# A nanobody against a Marinimicrobia sorting-domain protein

A proline sat at the heart of this site, its nonpolar ring set in a strand among valine, leucine and isoleucine side chains. The target was a T9SS type A sorting domain-containing protein from a Marinimicrobia bacterium, possibly just one domain of it, and the binder was a 124-residue nanobody. All structures and binding outcomes here were computed, and none was tested experimentally.

Target sequence: MSDVDCHGQETRHDTIVVKSFPNKILKVMSNPLNPKTRLELFLDGNHQVSLDVFDLLGRWSSSIIKVPLPSGKHIVPFNSKTLPSGLYFLVLKLDGQIAVTEKITLLK

Starting nanobody: QVQLVESGGGLVQPGGSLRLSCAASGFTSSIQLMAWFRQAPGKEREGVSWLIVKYDSTTYVDSVKDRFTISRHNANNTVYLQMNMLKPEDTAIYYCAAYDENRSDKYSRDPYYWGQGTQVTVSS

Modelled complex:
């Protein structure tokens, strides 16, 4: 199951997936980032959205957004200027449930 | 206490423009999102436009994209909805709304503050 419930249509990997969360739900436009990037969030419905940064030890570092958002594409700037260079995790929750965990690299 | 007062509604011909204003008082740092909603007769209230306060990032429902613009004036805590190329289907009561992070934690039912609404009528 490579997209919504698409059956072997990998050539259209940027379309799809209704009940699963493809890697397009959260798109980090530059990774590694230095120190800014654009985050693209693709929602299939109305959700309470929480997007947070964690360090490698799993410690909460900062909140990017915590708001209700409708279905569709949302663009959120992320500036990591206050964080040391290194590896971090972005964790996206939809309605309180983890939907995506994305490893990011900060370069300074 | 956040209080929201909408203004700028009225009667306009199709293709016309209106600018709605939402004057906010009691605006605190816990307000994370400003939005416009609308409710047409006999229909459910629907979201129209959202502004994430921290970033001034904007989002629109598809039916108003490229016709409506949400904006905020920092100095006076006023949120605007510029509505262009109005159509009869845009006829509705328009509500300004503010999402309060602290309110969602306290009541978990309706995290929004609401204005009383302003009528927009688009008629040929």
């Amino acid at each position: 199951m490579s997209d919504v419930d698409c059956h072997g249509q990998e050539t259209r990997h940027d379309t799809i997936v209704v009940k699963s969360f493809p890697n397009k739900i959260l798109k980090v436009m530059s990774n590694p980032l230095n120190p800014k990037t654009r985050l693209e969030l693709f929602l299939d419905g109305n959700h309470q959205v929480s997007l947070d940064v964690f360090d490698l030890l799993g410690r909460w570092s900062s909140s990017i957004i915590k708001v209700p958002l409708p279905s569709g594409k949302h663009i959120v700037p992320f500036n990591s200027k206050t964080l040391p260079s290194g590896l971090y995790f972005l964790v996206l929750k939809l309605d309180g449930q983890i939907a995506v965990t994305e490893k990011i690299t900060l370069l300074k | 206490q956040v209080q929201l007062v909408e203004s700028g509604g009225g009667l306009v011909q199709p293709g016309g423009s209106l600018r709605l204003s939402c004057a906010a008082s009691g605006f605190t740092s816990s307000i994370q999102l400003m939005a416009w909603f609308r409710q047409a007769p006999g229909k459910e209230r629907e979201g129209v436009s959202w502004l994430i306060v921290k970033y001034d990032s904007t989002t629109y429902v598809d039916s108003v994209k490229d016709r409506f613009t949400i904006s905020r004036h920092n100095a006076n805590n006023t949120v605007y909805l510029q509505m262009n190329m109005l159509k009869p289907e845009d006829t509705a009561i328009y509500y300004c709304a503010a999402y309060d992070e602290n309110r969602s934690d306290k009541y978990s039912r309706d995290p929004y503050y609401w204005g009383q609404g302003t009528q927009v009528t688009v008629s040929s």

Residues are numbered sequentially along each chain, without an antibody numbering scheme. The proline was the target's Pro68, initially contacted by the nanobody's Leu33, Tyr99 and Tyr112. Each new design was made from the best so far, called the working design, and compared with it.

## The CDR2 and CDR3 loops

The first mutation, p.Ser57Asn, replaced a CDR2 serine that grazed the target's Ile75 and Pro77. With it included, the binder was predicted to fall far short of the working design. No reliable binding arrangement emerged. Asparagine may have been too bulky here, although such faint original contacts explained little.

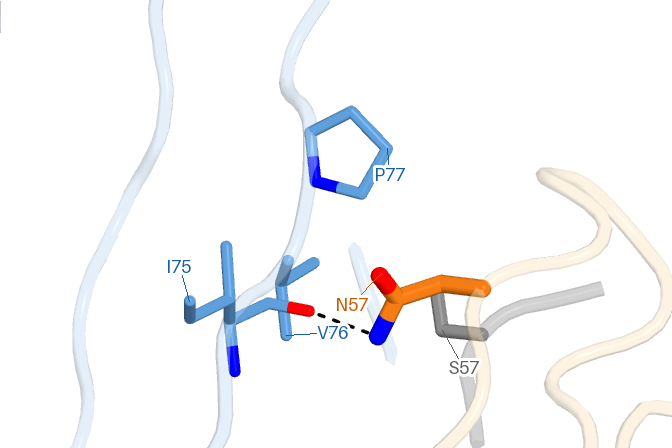
The p.Ser57Asn mutation near Ile75, Val76 and Pro77, with the old side chain gray, the new one orange and target residues blue. Only one of the repeated predictions is pictured each time, with dashes for its possible hydrogen bonds; some don't hold up in repeat predictions, and the text doesn't count them.

The next design combined p.Ile52Val, p.Tyr99Pro, p.Glu101Leu and p.Tyr112Asn. Ile52 had brushed target Ile65 and Leu69, and Glu101 target Lys66. Both tyrosines had rested on the target's Pro68, with Tyr99 also contacting its Val67 and hydrogen-bonding to its Gln48. The combination was likely a major setback, and the complex could not be modeled with confidence. Losing both rings around the proline was a plausible cause, but no single mutation could be blamed.

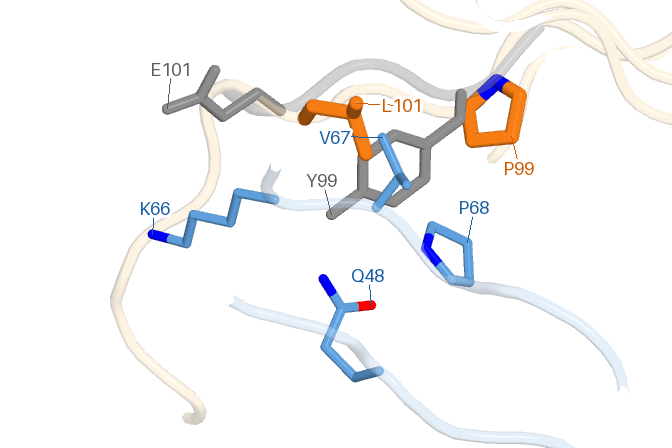
The p.Tyr99Pro and p.Glu101Leu mutations, laid onto the earlier pose beside target Gln48, Lys66, Val67 and Pro68.

Another design brought together p.Asp56Gly in CDR2 and p.Asp105Leu, p.Arg109Leu and p.Pro111Asp in CDR3, all at positions without lasting target contact. Under these mutations, predicted binding was better, and all four entered the working design. The new residues made no lasting contact either, but the binder's Tyr107 now lay against target Gln48 and Asp95. CDR3 may have settled differently, though the credit belonged only to the set.

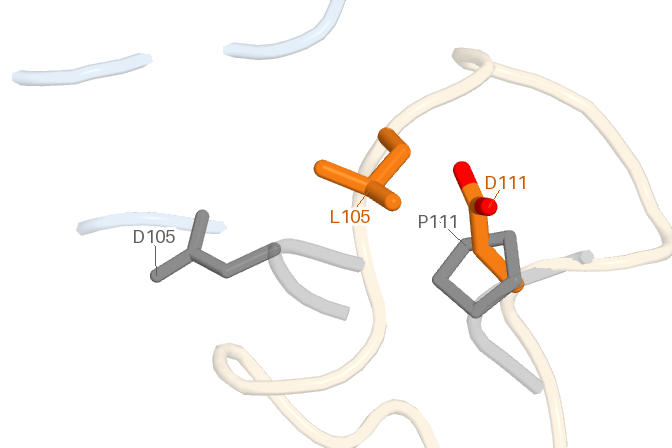
The p.Asp105Leu and p.Pro111Asp mutations, with the old binder laid onto the new pose and no target residue near enough to draw.

## Tyrosines facing the target

The mutation p.Tyr99Asn removed the CDR3 ring that covered target Val67 and Pro68 and hydrogen-bonded to Gln48. As long as it was present, the binder was expected to underperform the working design badly. The modeling found no dependable pose. Asparagine can form hydrogen bonds, but it probably lacked both the reach and the broad nonpolar face of tyrosine.

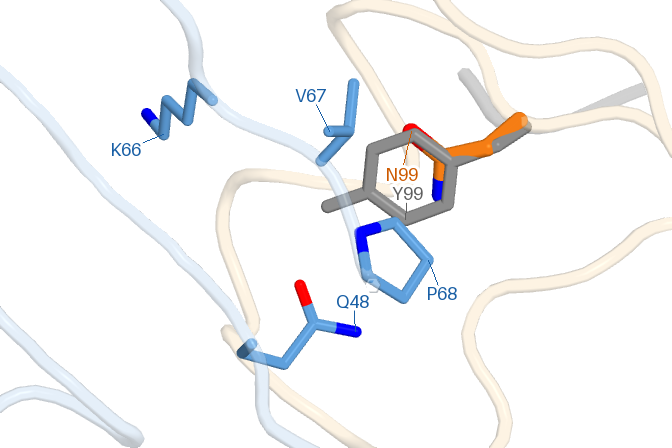
The p.Tyr99Asn mutation beside target Gln48, Lys66, Val67 and Pro68.

In CDR2, p.Tyr55Ile replaced a residue that hydrogen-bonded to the backbone of target Ile64 and nestled against Ile64, Ile65, Val76 and Pro77. This was likely a setback. Isoleucine kept Val76 and Pro77 but lost the hydrogen bond and its hold on Ile64 and Ile65. Being hydrophobic was apparently not enough without the right fit.

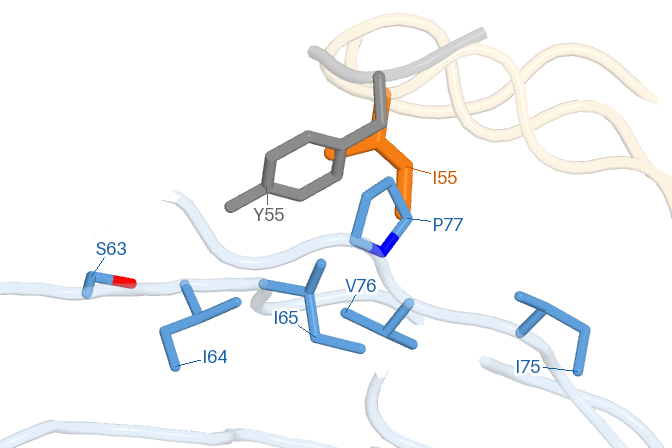
The p.Tyr55Ile mutation among target Ile64, Ile65, Val76 and Pro77.

Next, p.Tyr99Pro was tried alone, again replacing the partner of target Gln48, Val67 and Pro68. Under this mutation, computed binding was far worse, with no trustworthy placement on the target. Proline offers neither a hydroxyl nor an aromatic face, and it constrains the backbone. This mutation alone could therefore have accounted for the earlier combination's result.

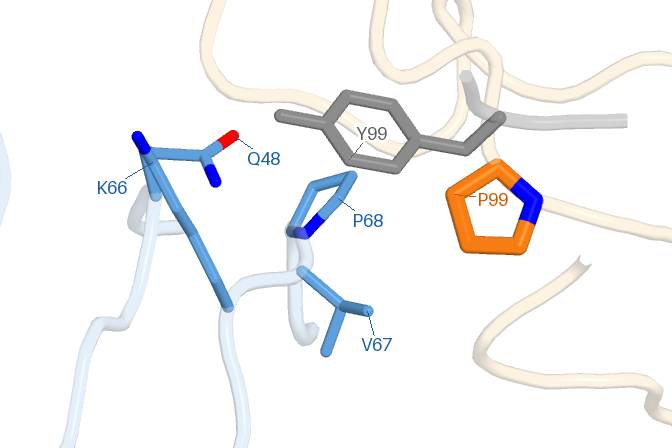
The p.Tyr99Pro mutation beside target Gln48, Lys66, Val67 and Pro68.

The mutation p.Tyr107Thr shortened the CDR3 side chain that had come to lie on target Gln48 and Asp95. With threonine there, the binder was predicted to trail the working design by a wide margin, and its position became uncertain. A hydroxyl held close to the backbone presumably could not replace the long tyrosine side chain.

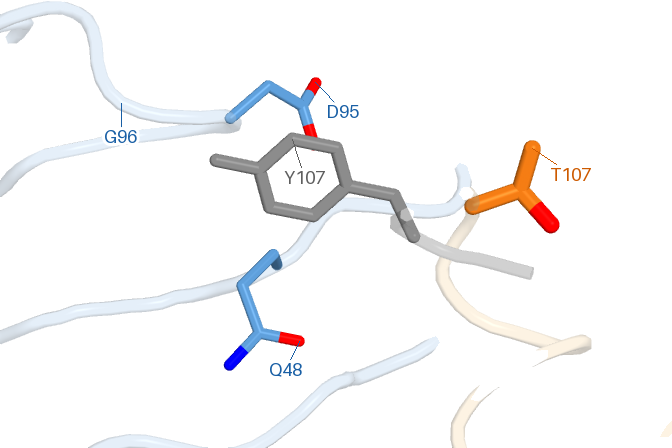
The p.Tyr107Thr mutation near target Gln48, Asp95 and Gly96.

## Polar side chains of CDR2 and CDR1

The binder's Thr59 leaned on target His74 and hydrogen-bonded to it, and p.Thr59Val exchanged its hydroxyl for a methyl group. This was likely a severe setback, leaving no convincing model of the complex. Because valine is nearly the same shape as threonine, the result suggested that the hydrogen bond itself mattered.

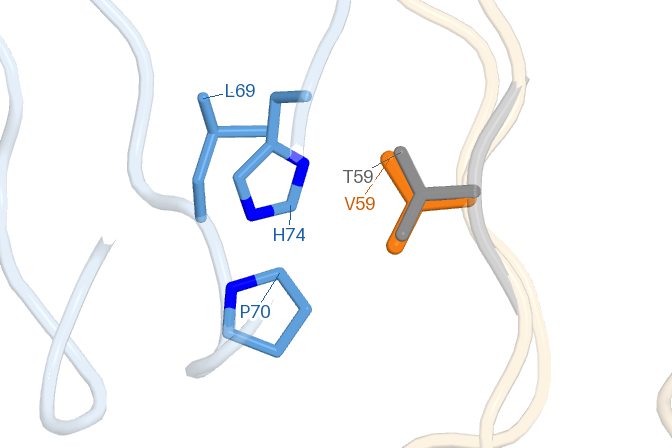
The p.Thr59Val mutation, laid onto the earlier pose near target Leu69, Pro70 and His74.

The mutation p.Lys54Asn altered a CDR2 residue that hydrogen-bonded to the backbone of target Ser63. Under it, predicted binding was much worse, and no pose could be trusted. Asparagine is shorter and uncharged, so it may have been unable to reach the backbone as lysine's flexible amine had.

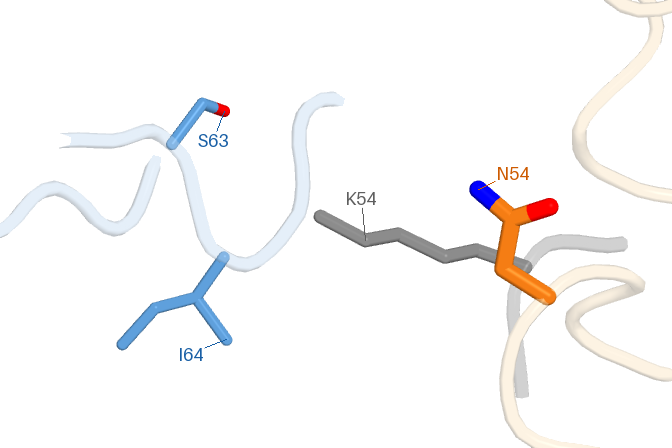
The p.Lys54Asn mutation beside target Ser63 and Ile64.

In CDR1, p.Gln32Ser replaced a glutamine that only skimmed target Lys66 and Val67. With this mutation, the binder was expected to outbind the working design by a wide margin, and it was carried forward. Ser32 hydrogen-bonded to the backbone of target Lys66. The binder's Leu105 gained a backbone-to-backbone hydrogen bond with target Gly96, while its Tyr107 shifted its packing from target Gln48 and Asp95 to Asn46 and His47. The smaller side chain may have let the loops seat more closely.

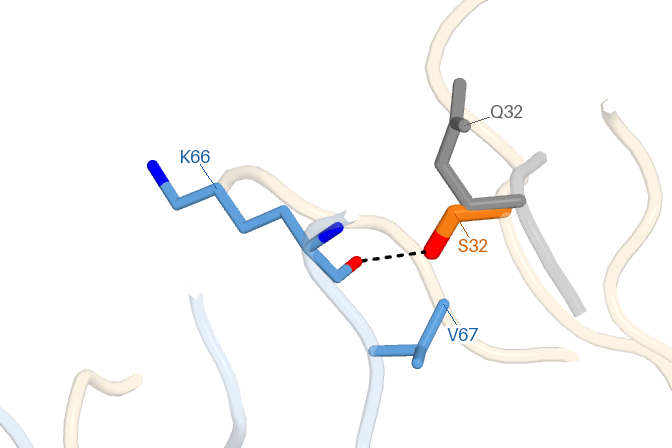
The p.Gln32Ser mutation beside target Lys66 and Val67.

## The aromatic contacts revisited

The mutation p.Tyr55His put a smaller, more polar ring where tyrosine had bonded to the backbone of target Ile64 and contacted Ile64, Ile65, Val76 and Pro77. It was likely a large setback. Histidine preserved the hydrogen bond but packed only against Pro77, and the binder's Ile52 traded target Leu69 for Ile65. The hydrogen bond apparently could not compensate for poor coverage of this nonpolar patch.

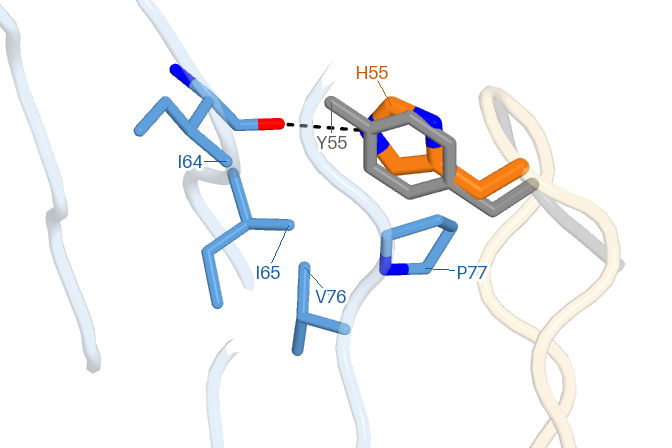
The p.Tyr55His mutation among target Ile64, Ile65, Val76 and Pro77.

By now the binder's Tyr107 lay against target Asn46, His47 and Pro68, with its own backbone hydrogen-bonded to Asp95. Under p.Tyr107Ser, modeled binding was far worse. Serine merely brushed target Gln48 and Asp95. The binder also lost the Leu105 bond to target Gly96 and the packing of Tyr99 on target Gln48, although Thr59 gained contact with target Pro70. The tyrosine seemed to brace neighboring CDR3 contacts as well as make its own.

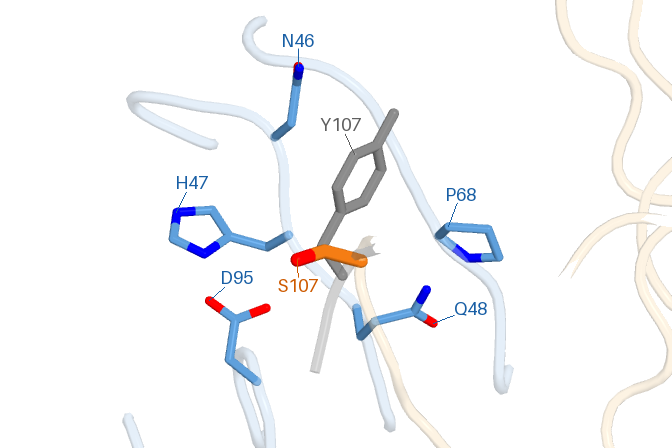
The p.Tyr107Ser mutation near target Asn46, His47, Gln48, Pro68 and Asp95.

The mutation p.Tyr99Asp introduced a charge where tyrosine had hydrogen-bonded to target Gln48 and rested on Gln48, Val67 and Pro68. As long as it was included, the binder was predicted to do far worse than the working design. No credible pose remained. Like asparagine and proline, aspartate was probably too small to span these residues, and its charge would be costly to bury.

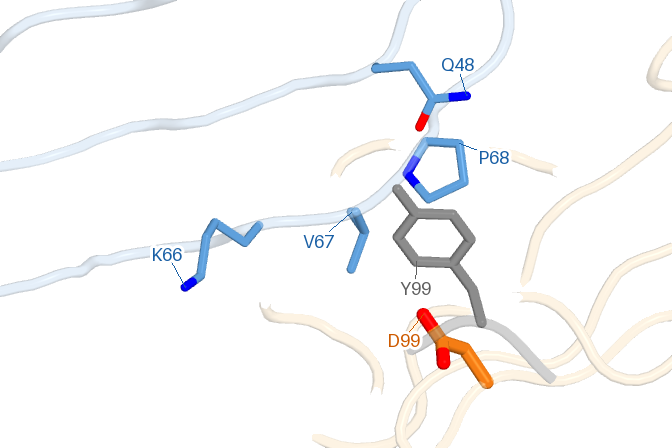
The p.Tyr99Asp mutation beside target Gln48, Lys66, Val67 and Pro68.

With p.Tyr107Phe, only the hydroxyl was removed from the residue that contacted target Asn46, His47, Pro68 and Asp95. This was likely a major setback. Phenylalanine just grazed Asn46, Gln48 and Asp95, the binder's Leu105 lost its bond to target Gly96, and Ile52 again swapped target Leu69 for Ile65. Ring and hydroxyl both seemed necessary, although the contacts did not explain the hydroxyl's role, since the bond to Asp95 had come from the backbone.

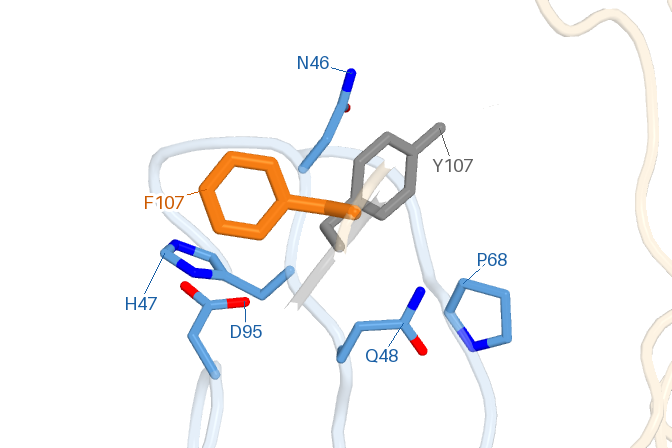
The p.Tyr107Phe mutation near target Asn46, His47, Gln48, Pro68 and Asp95.

The mutation p.Tyr55Val returned to the tyrosine spanning target Ile64, Ile65, Val76 and Pro77. Under it, predicted binding was essentially unaffected, and the working design kept tyrosine. Valine lost the hydrogen bond to Ile64 but packed against Ile65 and Pro77. Both isoleucine and histidine had lost Ile65, so that contact may have mattered most, though isoleucine had been tried in an earlier working design.

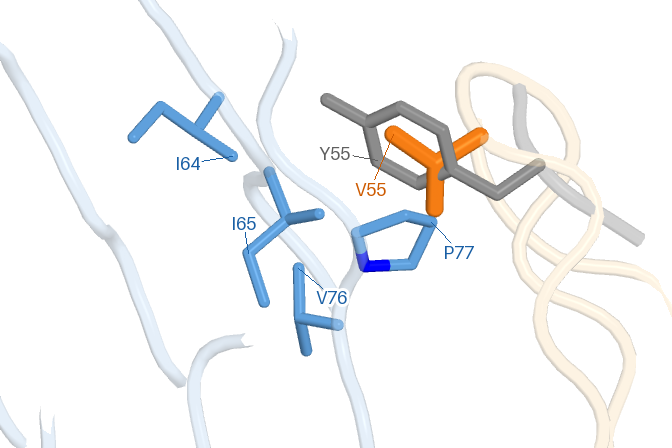
The p.Tyr55Val mutation among target Ile64, Ile65, Val76 and Pro77.

One design joined p.Tyr55Phe, p.Tyr99Gln, p.Leu105Trp and p.Tyr107Phe. The original residues had engaged, respectively, the target's Ile64 patch, its Gln48, Val67 and Pro68, its Gly96 backbone, and the area around its Asn46. With all four included, the binder was expected to lag far behind the working design, and it could not be placed reliably. Since p.Tyr107Phe had done similarly alone, little could be learned about the other three.

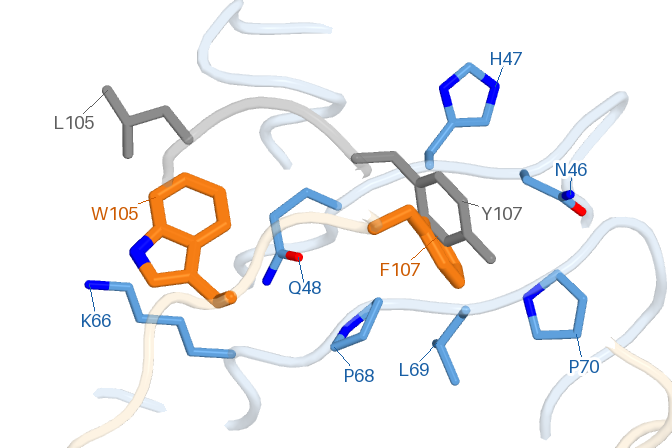
The p.Tyr107Phe and p.Leu105Trp mutations near target Asn46, His47, Gln48, Lys66 and Pro68.

## The periphery of CDR3

The mutation p.Asp100Arg reversed the charge of a residue with no persistent target contact. It was likely an improvement, and it joined the working design. Arginine made no persistent contact either, but the binder's Asn102 backbone now hydrogen-bonded to target Lys66, Leu105 packed against target Gly96, and Ile52 against target Ile65. Meanwhile Ser32 lost its bond to target Lys66, and Tyr99 its packing on target Gln48. The benefit was probably indirect, perhaps through the shape of the loop.

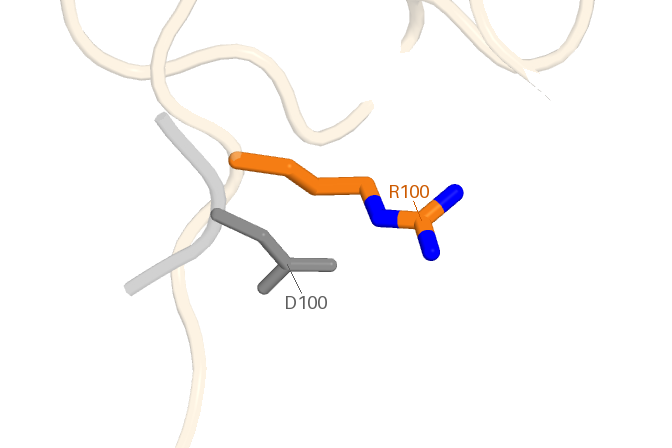
The p.Asp100Arg mutation, with no target residue near enough to draw.

The mutation p.Ser104Arg enlarged a residue that lightly touched target Gln48. Under it, computed binding was about the same, and the working design kept serine. Arginine touched Gln48 just as lightly, suggesting that the added length and charge found no partner.

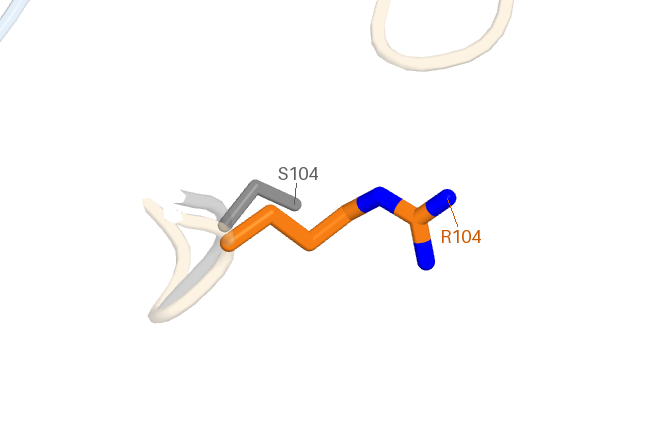
The p.Ser104Arg mutation, with no target residue close enough to show.

## The whole interface

The best design carried p.Gln32Ser, p.Asp56Gly, p.Asp100Arg, p.Asp105Leu, p.Arg109Leu and p.Pro111Asp. It was predicted to bind far better than the starting nanobody, with a confidently modeled interface.

Final nanobody: QVQLVESGGGLVQPGGSLRLSCAASGFTSSISLMAWFRQAPGKEREGVSWLIVKYGSTTYVDSVKDRFTISRHNANNTVYLQMNMLKPEDTAIYYCAAYRENRSLKYSLDDYYWGQGTQVTVSS

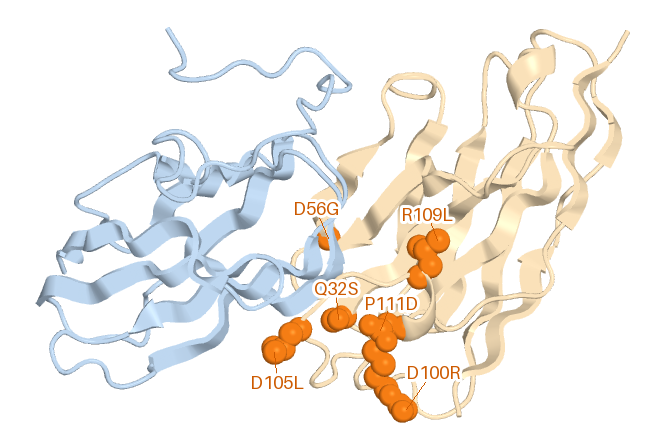
The final complex, with the target pale blue, the binder pale orange and side chains that differ from the start as orange spheres.

The predictions favored a binder that surrounded the target's Pro68 with nonpolar surface, supplied by Leu33, Tyr99, Tyr107 and Tyr112. Binder position 99 called for tyrosine, which covered target Val67 and Pro68 while bonding to Gln48. Position 107 also called for tyrosine, and even phenylalanine did not substitute. At position 55, tyrosine or valine suited target Ile65 and Pro77, with Ile52 and Trp50 covering target Ile65, Leu69 and Pro70 nearby.

Around this core, the models preferred polar side chains of the right length: Lys54 for the backbone of target Ser63, Thr59 for target His74, and Ser57, which in the final complex bonded to the backbone of target Ile75. They also favored a small serine at binder position 32, arginine at 100, and a CDR3 whose backbone could bond to target Lys66, Asp95 and Gly96. They argued against shrinking the tyrosines at 99 and 107, dropping the hydroxyl at 59 or 107, placing histidine or isoleucine at 55, or putting asparagine at 54 or 57.